Student: The target is a DUF4371 domain-containing protein from Populus, and the sequence may be only one domain of it: MEDQMFQILRLSYDCLDDSGQQCFVYCALFDERHKIVKGVLIESFIKEGIIKEMSRQATLDNGHSILDRLENVCLLERIDGGSVVKMHDLLRDMVIQILDEYSLVTSIFINTIMHNFLNRLS
The binder is an antibody Fv, heavy chain (HC) then light chain (LC): VH: EVQLLESGPGLVKPSQTLSLTCTVSGGSVRNFFYIWSWIRQHPGKGLEWIGYIFAEEITIYNPSLKSRVAMSVDTSKNQFSLTLSSVTAADTAVYYCARYNILKPSSVIWGQGTLVTVSS VL: DIQMTQSPSSLSASVGDRVTIACRASQSIRKFLNWYQQKPGKAPKLLIYAASNLQSGVPSRFSGSGSGTDFTLTISSVRPEDFATYFCQQLYSPTWTFGQGTKVDIK

Co-folded model of the target and the binder:
């Protein structure tokens, strides 16, 4: 059952373009109990260079479009009337598996990212 | 189309510090999932990995060079840089910059390389 | 450090020959190995990633195999444009290493 769900969700991930995949994996860096205001998340995408900057409005529209796609394919949960999103724990586990396919550098990269992110929260 | 271009002095005197810059065009040096690496090749020899930087501040260096190497990113100039201190003739090589993508192992981009000669 | 040893260091081949290049790691790197082709005066070009995956645009006569410590790059029928130097690279350890290279010359 979980393996079948992983395969379906993995296909959804594989069908994303580069920006969608980067945005999805970036969301996995948040603590599983952390609800994320979409505006804050889009600003983080801009800051980290994972979506391209255009005019202010076009950049925001692109960010919202990416989040909408992730929600529509069940890679993010819509919460609090749609202004907030959250990543399900199963999807966070899927991200870890995706990154583990590549190298030990990826595993160390994940640990470093999580440590740096947690430090920013404290 | 993303392109990487190395720049710096072609000739450096022994004991000085070698400084190289990689300029990124057609894309941003700032991306959370990119690893920015320096690799060199001595005349007639193989490739030697020098190190990499990612997340603008996290560096891993070749242990044989670690005491002499530093790397940094300048997002305002869209560049990343290498310094190698206390150079000798043994540091004469072609220096390459390269970008790796953590999410796409097939995406490896190399600069054209720049020759650095260490001589009196 | 994980040492990468290529064999042979050089070889000569005629057009149409099957060419096999070996790369051995000093400890298991699972499948985290790249193969590169380099021609004189040029930057290396990625051929194979993750031991066996062919890079887009690379001819199907190139193939990679292996896992753990022993890896092979094969050119099924060598062509004139394949005379070059080939390098393996492990990306399993945080400290990356290249093999010393294998030069493939025309016989």
């Amino acid at each position: 059952m979980e393996d079948q769900m992983f395969q379906i969700l993995r296909l959804s991930y594989d069908c994303l373009d580069d920006s969608g995949q980067q945005c999805f994996v970036y969301c996995a860096l948040f603590d599983e109990r952390h609800k994320i205001v979409k505006g804050v998340l889009i600003e983080s995408f801009i800051k980290e260079g994972i979506i391209k900057e255009m005019s202010r409005q076009a950049t925001l529209d692109n960010g919202h479009s990416i989040l909408d796609r992730l929600e529509n394919v069940c890679l993010l949960e819509r919460i609090d009337g749609g202004s907030v999103v959250k990543m399900h724990d199963l999807l966070r586990d899927m991200v870890i598996q995706i990154l583990d396919e590549y190298s030990l550098v990826t595993s160390i990269f994940i640990n470093t990212i999580m440590h740096n992110f947690l430090n920013r929260l404290s | 189309e993303v392109q990487l271009l190395e720049s710096g002095p072609g000739l450096v005197k022994p004991s000085q510090t070698l400084s190289l810059t990689c300029t990124v065009s057609g894309g941003s040096v700032r991306n959370f999932f990119y690893i920015w690496s320096w690799i060199r090749q001595h005349p007639g020899k193989g490739l030697e990995w020098i190190g990499y930087i990612f997340a603008e501040e996290i560096t891993i260096y070749n242990p044989s060079l670690k005491s002499r190497v530093a790397m940094s990113v300048d997002t305002s100039k869209n560049q990343f840089s290498l310094t190698l201190s206390s150079v000798t003739a043994a540091d004469t090589a072609v220096y390459y910059c390269a970008r790796y993508n953590i999410l796409k192992p097939s995406s490896v981009i190399w600069g054209q390389g720049t020759l650095v000669t260490v001589s009196s | 450090d994980i040492q990468m040893t290529q064999s042979p260091s050089s070889l000569s081949a005629s057009v149409g020959d099957r060419v096999t290049i070996a790369c051995r790691a000093s400890q298991s790197i699972r499948k985290f190995l790249n193969w590169y082709q380099q021609k004189p005066g040029k930057a290396p070009k990625l051929l194979i990633y993750a031991a066996s995956n062919l890079q887009s645009g690379v001819p199907s006569r190139f193939s990679g195999s292996g896992s753990g410590t022993d890896f092979t790059l094969t050119i099924s029928s060598v062509r004139p444009e394949d005379f070059a130097t080939y390098f393996c690279q492990q990306l399993y350890s945080p400290t990356w290493t290249f093999g010393q290279g294998t030069k493939v010359d025309i016989k």
What do I need to know about the site?

Tutor: It is mostly helical, with a greasy patch around target residues Val25, Tyr26, Leu29, Phe109 and Ile113, and a loop at Ser103 to Val105. Asp18 and Asp100 add negative charge. Numbering runs sequentially along each chain. At the start, HC Phe32 and Phe33 in CDR-H1 sit on the greasy patch, HC Lys104 in CDR-H3 forms a salt bridge with target Asp18, and LC Phe32, Pro94 and Trp96 cover the loop and nearby Ile108. Every structure and every verdict here is computed; nobody has measured the binding.

Student: The first variant has four mutations: P105H in HC, with K31R, F32Y and L91A in LC. How does it fare?

Tutor: Predicted binding is much weaker, so the baseline stays. Before the change, HC Pro105 rests on target Tyr102 and LC Phe32 on target Ser103, while LC Lys31 and Leu91 make only slight contact. The model cannot place the new variant reliably, so there are no new contacts to read and no single mutation to blame.

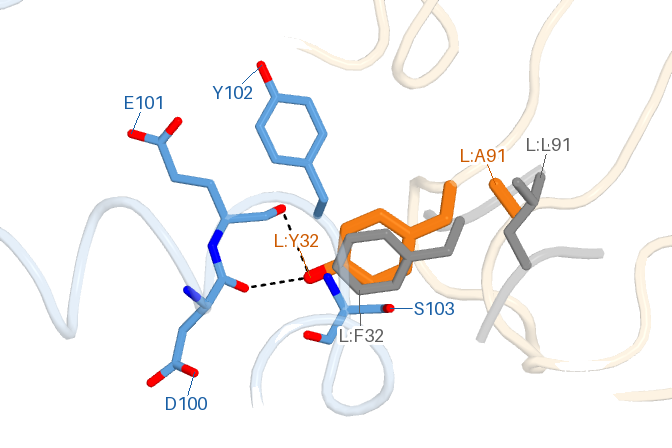
Close-up of F32Y and L91A in LC, with old side chains gray, new ones orange and target residues Asp100, Glu101, Tyr102 and Ser103 blue. In every panel, a dashed line is a polar contact in that particular model; the text follows the consensus of the predictions, so the two can differ.

Student: What about F32W in HC, one aromatic for a larger one?

Tutor: The modelled interaction gets weaker, and the baseline keeps Phe. HC Phe32 touches target Tyr26, Leu29, Glu48, Phe109 and Ile113, and its backbone pairs with that of Glu48. Trp32 keeps Tyr26, Glu48 and Ile113 and reaches Phe117, but gives up Leu29, Phe109 and the backbone pairing. New contacts elsewhere, including a salt bridge from HC Glu56 to target Arg120, don't make up for it. Trp is probably too bulky for this spot.

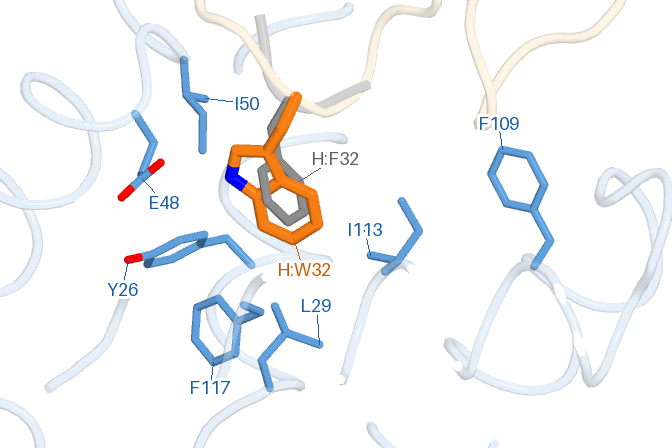
Close-up of F32W in HC, with target residues including Tyr26, Leu29, Glu48, Phe109 and Phe117.

Student: Next, N101Q in HC together with F32T in LC?

Tutor: This is a predicted gain, and both mutations enter the baseline. LC Thr32 still touches target Ser103, as Phe32 did, with a much smaller side chain. HC Gln101, in CDR-H3, brushes target Leu104 as well as Gln22. HC Arg30 also picks up a hydrogen bond to the backbone of target Ile46. The two mutations arrive together, so the credit can't be divided.

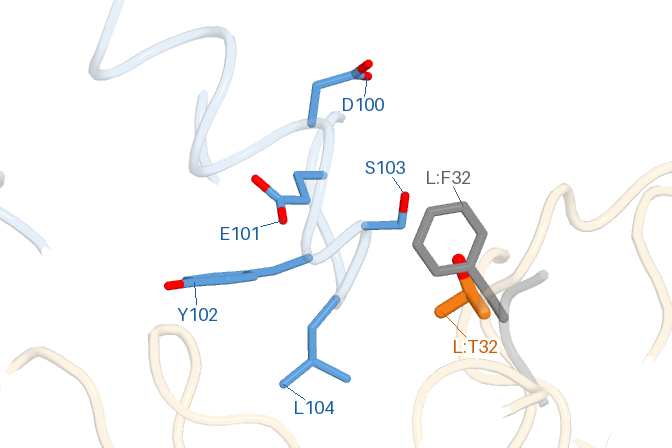
Close-up of F32T in LC, with target residues Asp100 to Leu104.

Student: Now F33M and Y52S in HC, with T32Y and P94I in LC?

Tutor: Predicted binding is far weaker, and none of the four is kept. In the baseline, HC Phe33 lies against target Gln22, Val25, Tyr26, Ile50 and Phe109, HC Tyr52 against Val105, LC Thr32 against Ser103 and LC Pro94 against Ile108. Again the model finds no dependable placement for the variant, so the contacts cannot say which mutation does the harm.

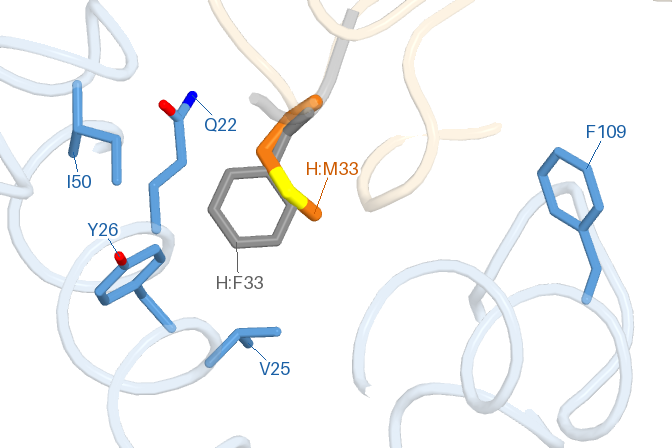
Close-up of F33M in HC, with target residues Gln22, Val25, Tyr26, Ile50 and Phe109.

Student: And P94N in LC, by itself?

Tutor: The modelled interaction gets stronger, so Asn94 joins the baseline. This CDR-L3 residue touches target Ile108 both before and after. The gain belongs to this mutation, but the contacts don't explain it.

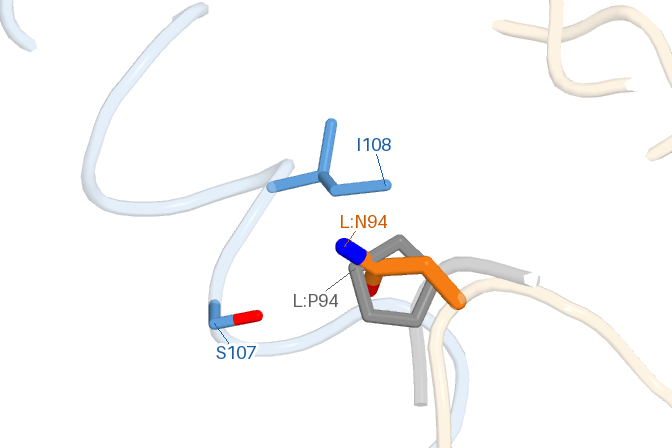
Close-up of P94N in LC, with target residues Ser107 and Ile108.

Student: Then F33L, Y52S and Q101R in HC, plus Y92G in LC?

Tutor: There is a large predicted loss, and the baseline is unchanged. HC Arg101 does gain a salt bridge with target Asp18. Against that, HC Leu33 keeps only Gln22 and Val25 of Phe33's contacts, and HC Ser52 loses Tyr52's hold on target Val105. HC Arg30 and Asn31 also drop polar contacts, with Glu53 and the Gly49 backbone. LC position 92 touches nothing steadily either way. One added charge pair evidently doesn't rescue the set, though the blame stays shared.

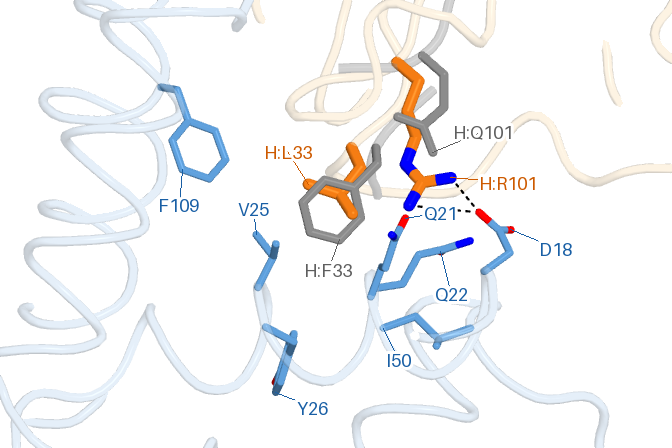
Close-up of F33L and Q101R in HC, with target residues including Asp18, Gln22, Val25 and Phe109.

Student: How about F32V and K104N in HC, with R30N and N94T in LC?

Tutor: Predicted binding is much weaker, and all four are dropped. Two salt bridges vanish: HC Lys104 with target Asp18, and LC Arg30 with target Asp100. HC Val32 keeps the backbone pairing with Glu48 but loses Tyr26, Leu29 and Phe109, while LC Thr94 still touches Ile108. Losing two positive charges opposite acidic residues likely hurts, but this variant can't separate that from the smaller side chain at HC 32.

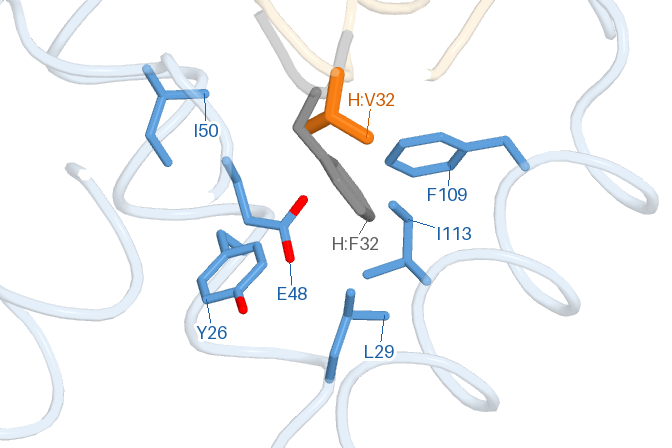
Close-up of F32V in HC, with target residues including Tyr26, Leu29, Glu48 and Phe109.

Student: Here is another set of four: F33L, Y34S and F54I in HC, and K31N in LC.

Tutor: This one brings a predicted gain, and all four become part of the baseline. HC Leu33 touches target Gln22 and Phe109 but no longer Val25, Tyr26 or Ile50. In CDR-H2, HC Ile54 moves onto Val105, where Phe54 had touched Ile108 and Ile113. HC Asn31 now bonds to the backbone of Glu48 instead of Gly49. HC 34 and LC 31 have no steady contact before or after. On paper several contacts are lost, so the contact list doesn't account for the gain.

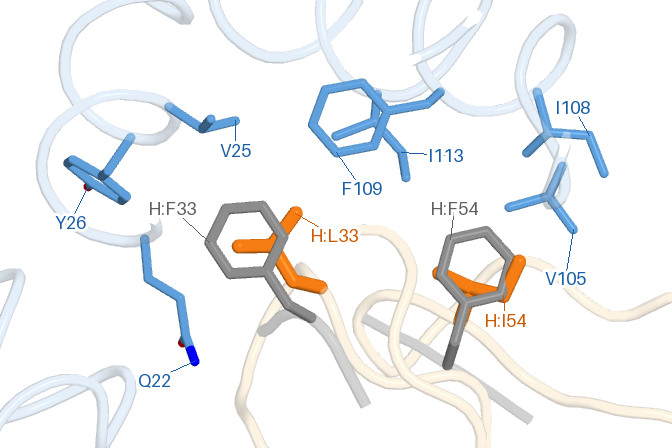
Close-up of F33L and F54I in HC, with target residues including Gln22, Val105, Ile108, Phe109 and Ile113.

Student: What happens with S28T in HC and R30P in LC?

Tutor: The modelled interaction gets weaker, and the baseline stands. LC Arg30 holds target Asp100 by a salt bridge and hydrogen bonds, and also bonds to Ser103; Pro30 only grazes Ser103. HC Thr28 gains contact with Glu48, and HC Arg30 forms a salt bridge with that same residue. The likeliest cost is the lost positive charge beside Asp100, although the two mutations aren't tested apart.

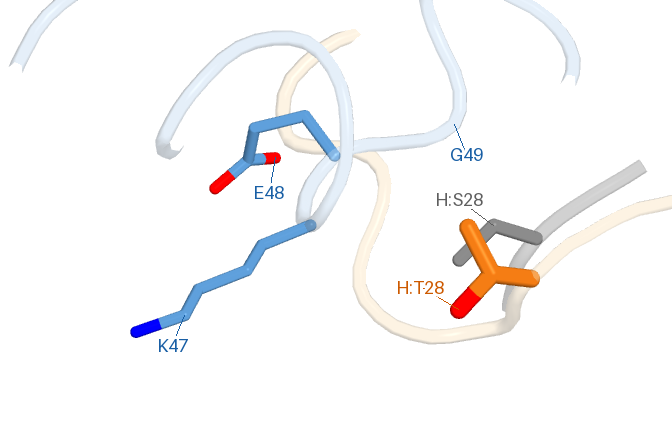
Close-up of S28T in HC, with target residues Lys47, Glu48 and Gly49.

Student: And F32I, I35N, L103F and P105M, all in HC?

Tutor: It is a large predicted loss, so nothing carries over. HC Ile32 loses Val25, Glu48 and Phe109, while reaching Ile113, Phe117 and Arg120. HC Asn35 lets go of target Val105, where a polar side chain is probably a poor swap for Ile. HC Phe103 keeps target Gln22 and Val25 and adds Gln21, and HC Met105 keeps Tyr102 but loses Leu104. The four effects can't be untangled here.

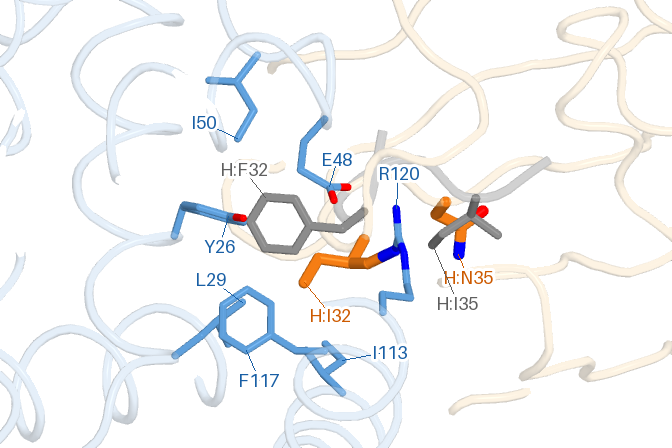
Close-up of F32I and I35N in HC, with target residues including Tyr26, Leu29, Glu48, Phe117 and Arg120.

Student: Next, R30S, L33F, A55N and Y100F, again all in HC?

Tutor: Predicted binding is weaker, and the baseline holds. HC Phe33 regains target Val25, Tyr26 and Ile50, yet that isn't enough. HC Ser30 only skims Lys47, which Arg30 had lain along despite their like charges, and HC Asn55 loses most of Ala55's contact with Ile113. HC 100 has no steady contact either way. Extra aromatic contact clearly doesn't guarantee a better prediction.

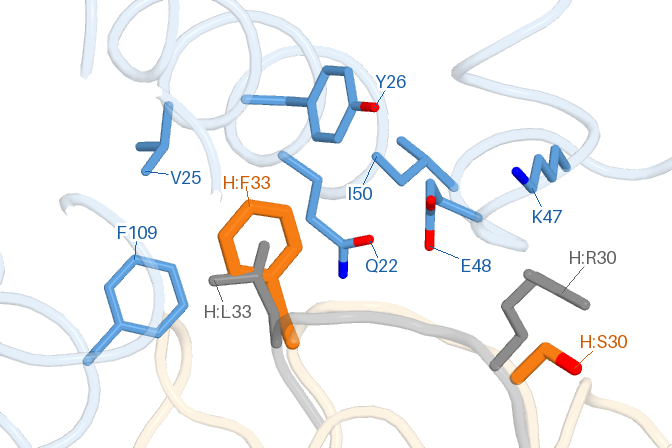
Close-up of L33F and R30S in HC, with target residues including Gln22, Val25, Tyr26, Lys47 and Phe109.

Student: K104N in HC, this time alone?

Tutor: The prediction is a loss, and Lys stays. HC Lys104 makes a salt bridge with target Asp18, while Asn104 scarcely reaches it. Asn carries no charge, which probably explains the drop.

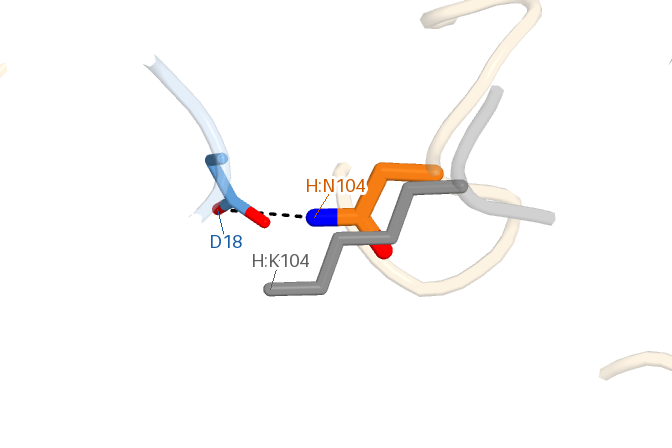
Close-up of K104N in HC, with target residue Asp18.

Student: What does T32S in LC do?

Tutor: The modelled interaction gets much weaker, so Thr32 remains. Thr sits firmly against target Ser103, whereas Ser makes only faint contact with Tyr102 and Ser103. Ser lacks Thr's methyl group, which may matter, but so large a drop is more than the contacts explain.

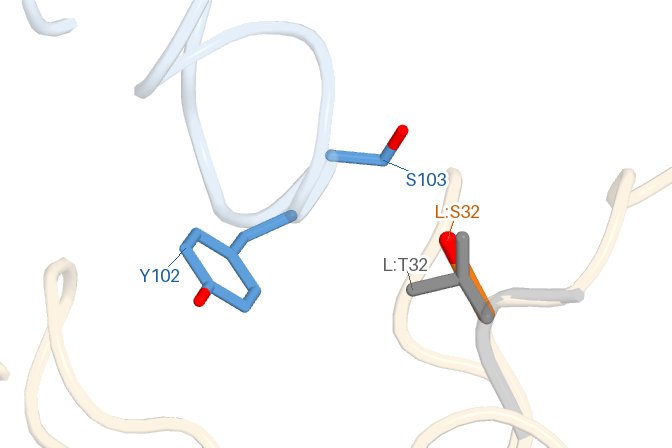
Close-up of T32S in LC, with target residues Tyr102 and Ser103.

Student: And F32I in HC, without the other three mutations?

Tutor: Predicted binding is far weaker, and Phe32 stays in the baseline. Ile32 keeps target Tyr26 and Glu48 but loses Val25, Leu29, Phe109 and the hydrogen bond from its own backbone to Glu48. HC Asn31 loses its bond to the Glu48 backbone too. Ile has no aromatic ring and probably fills the patch less well.

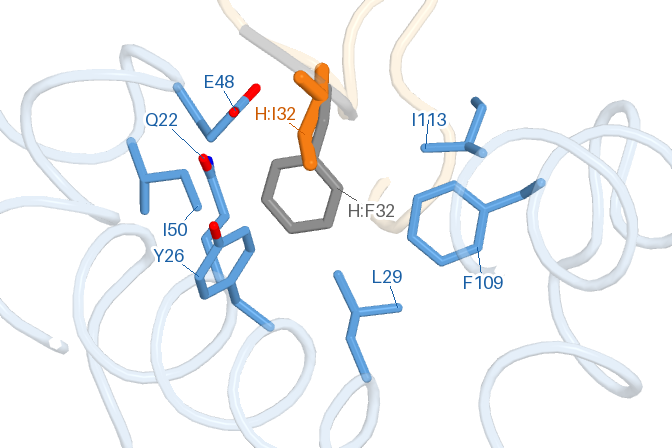
Close-up of F32I in HC, with target residues including Tyr26, Leu29, Glu48 and Phe109.

Student: Then N31R with Y52R in HC?

Tutor: This is a large predicted loss, and neither is adopted. HC Arg31 gives up the bond to target Gln22 and bonds to the Gly49 backbone instead of Glu48's. HC Arg52 bonds to the Leu104 backbone but no longer covers Val105 and Ile108. Neighbouring HC Phe32 also loses Leu29 and Glu48. A charged side chain likely suits the greasy spot under HC 52 poorly, though the pair isn't split.

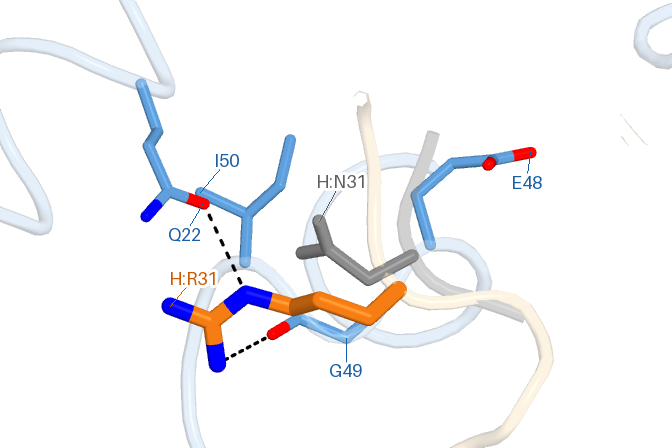
Close-up of N31R in HC, with target residues Gln22, Glu48, Gly49 and Ile50.

Student: R30S and L33F in HC, just those two?

Tutor: Predicted binding is weaker, and the baseline is kept. HC Phe33 again recovers Val25, Tyr26 and Ile50, and HC Ser30 again loses its grip on Lys47. So this pair is enough for a loss without A55N or Y100F. Which of the two is responsible remains open.

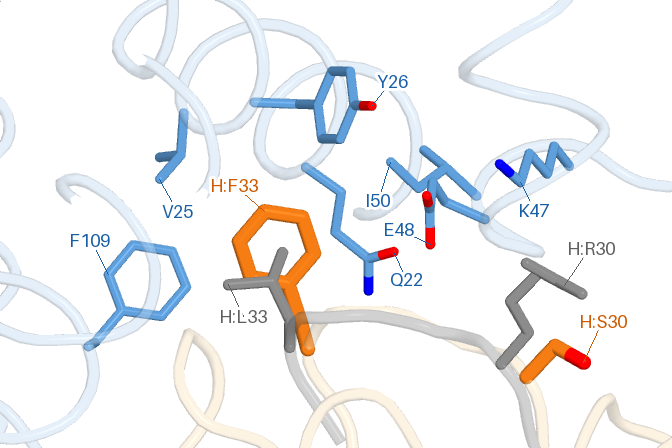
Close-up of L33F and R30S in HC, with target residues including Gln22, Val25, Tyr26, Lys47 and Phe109.

Student: And Y52H in HC?

Tutor: It gives a predicted loss, so Tyr52 stays. Tyr rests on target Val105 and Ile108, while His touches nothing steadily. His is smaller and more polar, which probably suits this greasy spot less.

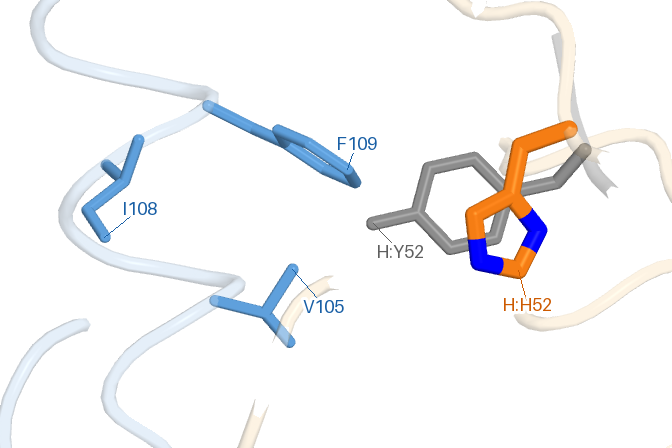
Close-up of Y52H in HC, with target residues Val105, Ile108 and Phe109.

Student: Which design comes out on top?

Tutor: That was the last variant, and the best is the one with F33L, Y34S, F54I and N101Q in HC and K31N, F32T and P94N in LC. Its predicted binding is far stronger than the starting design's. The final HC and LC: VH: EVQLLESGPGLVKPSQTLSLTCTVSGGSVRNFLSIWSWIRQHPGKGLEWIGYIIAEEITIYNPSLKSRVAMSVDTSKNQFSLTLSSVTAADTAVYYCARYQILKPSSVIWGQGTLVTVSS VL: DIQMTQSPSSLSASVGDRVTIACRASQSIRNTLNWYQQKPGKAPKLLIYAASNLQSGVPSRFSGSGSGTDFTLTISSVRPEDFATYFCQQLYSNTWTFGQGTKVDIK

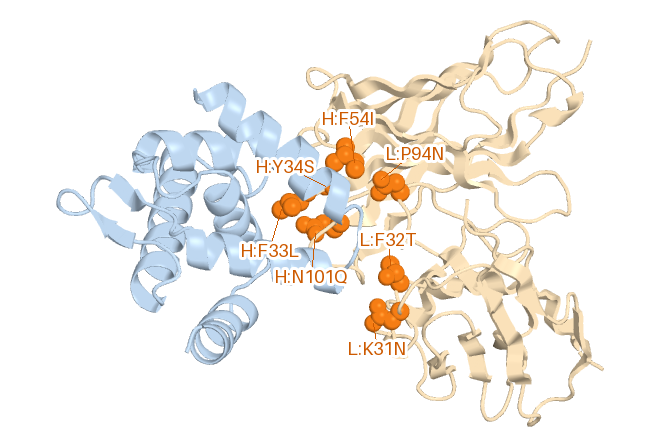
The whole final complex, target pale blue and binder pale orange, with the side chains that differ from the start as orange spheres.

Student: So what does this target want from a binder?

Tutor: The predictions favor Phe at HC 32, against the greasy patch: Trp and Ile each lose alone, and Val appears only in a losing set. They favor Lys at HC 104 to meet target Asp18, and Tyr at HC 52 over Val105 and Ile108, since His loses alone and Ser and Arg lose in company. At LC 32 they favor Thr: Ser is much worse, and Tyr occurs only in losing sets. At LC 94, Asn beats Pro, for reasons the contacts don't show.

Other lessons are less certain, because the mutations came in groups. Arg at LC 30, facing Asp100, looks worth keeping, as do Arg at HC 30 and Asn at HC 31. Leu at HC 33 belongs to the best design, but it also appears in a losing set, and its own share is unknown. What the predictions advise against is removing the positive charges opposite Asp18 and Asp100, putting polar or charged side chains over Val105, and assuming that a bigger side chain or a longer contact list means a better prediction.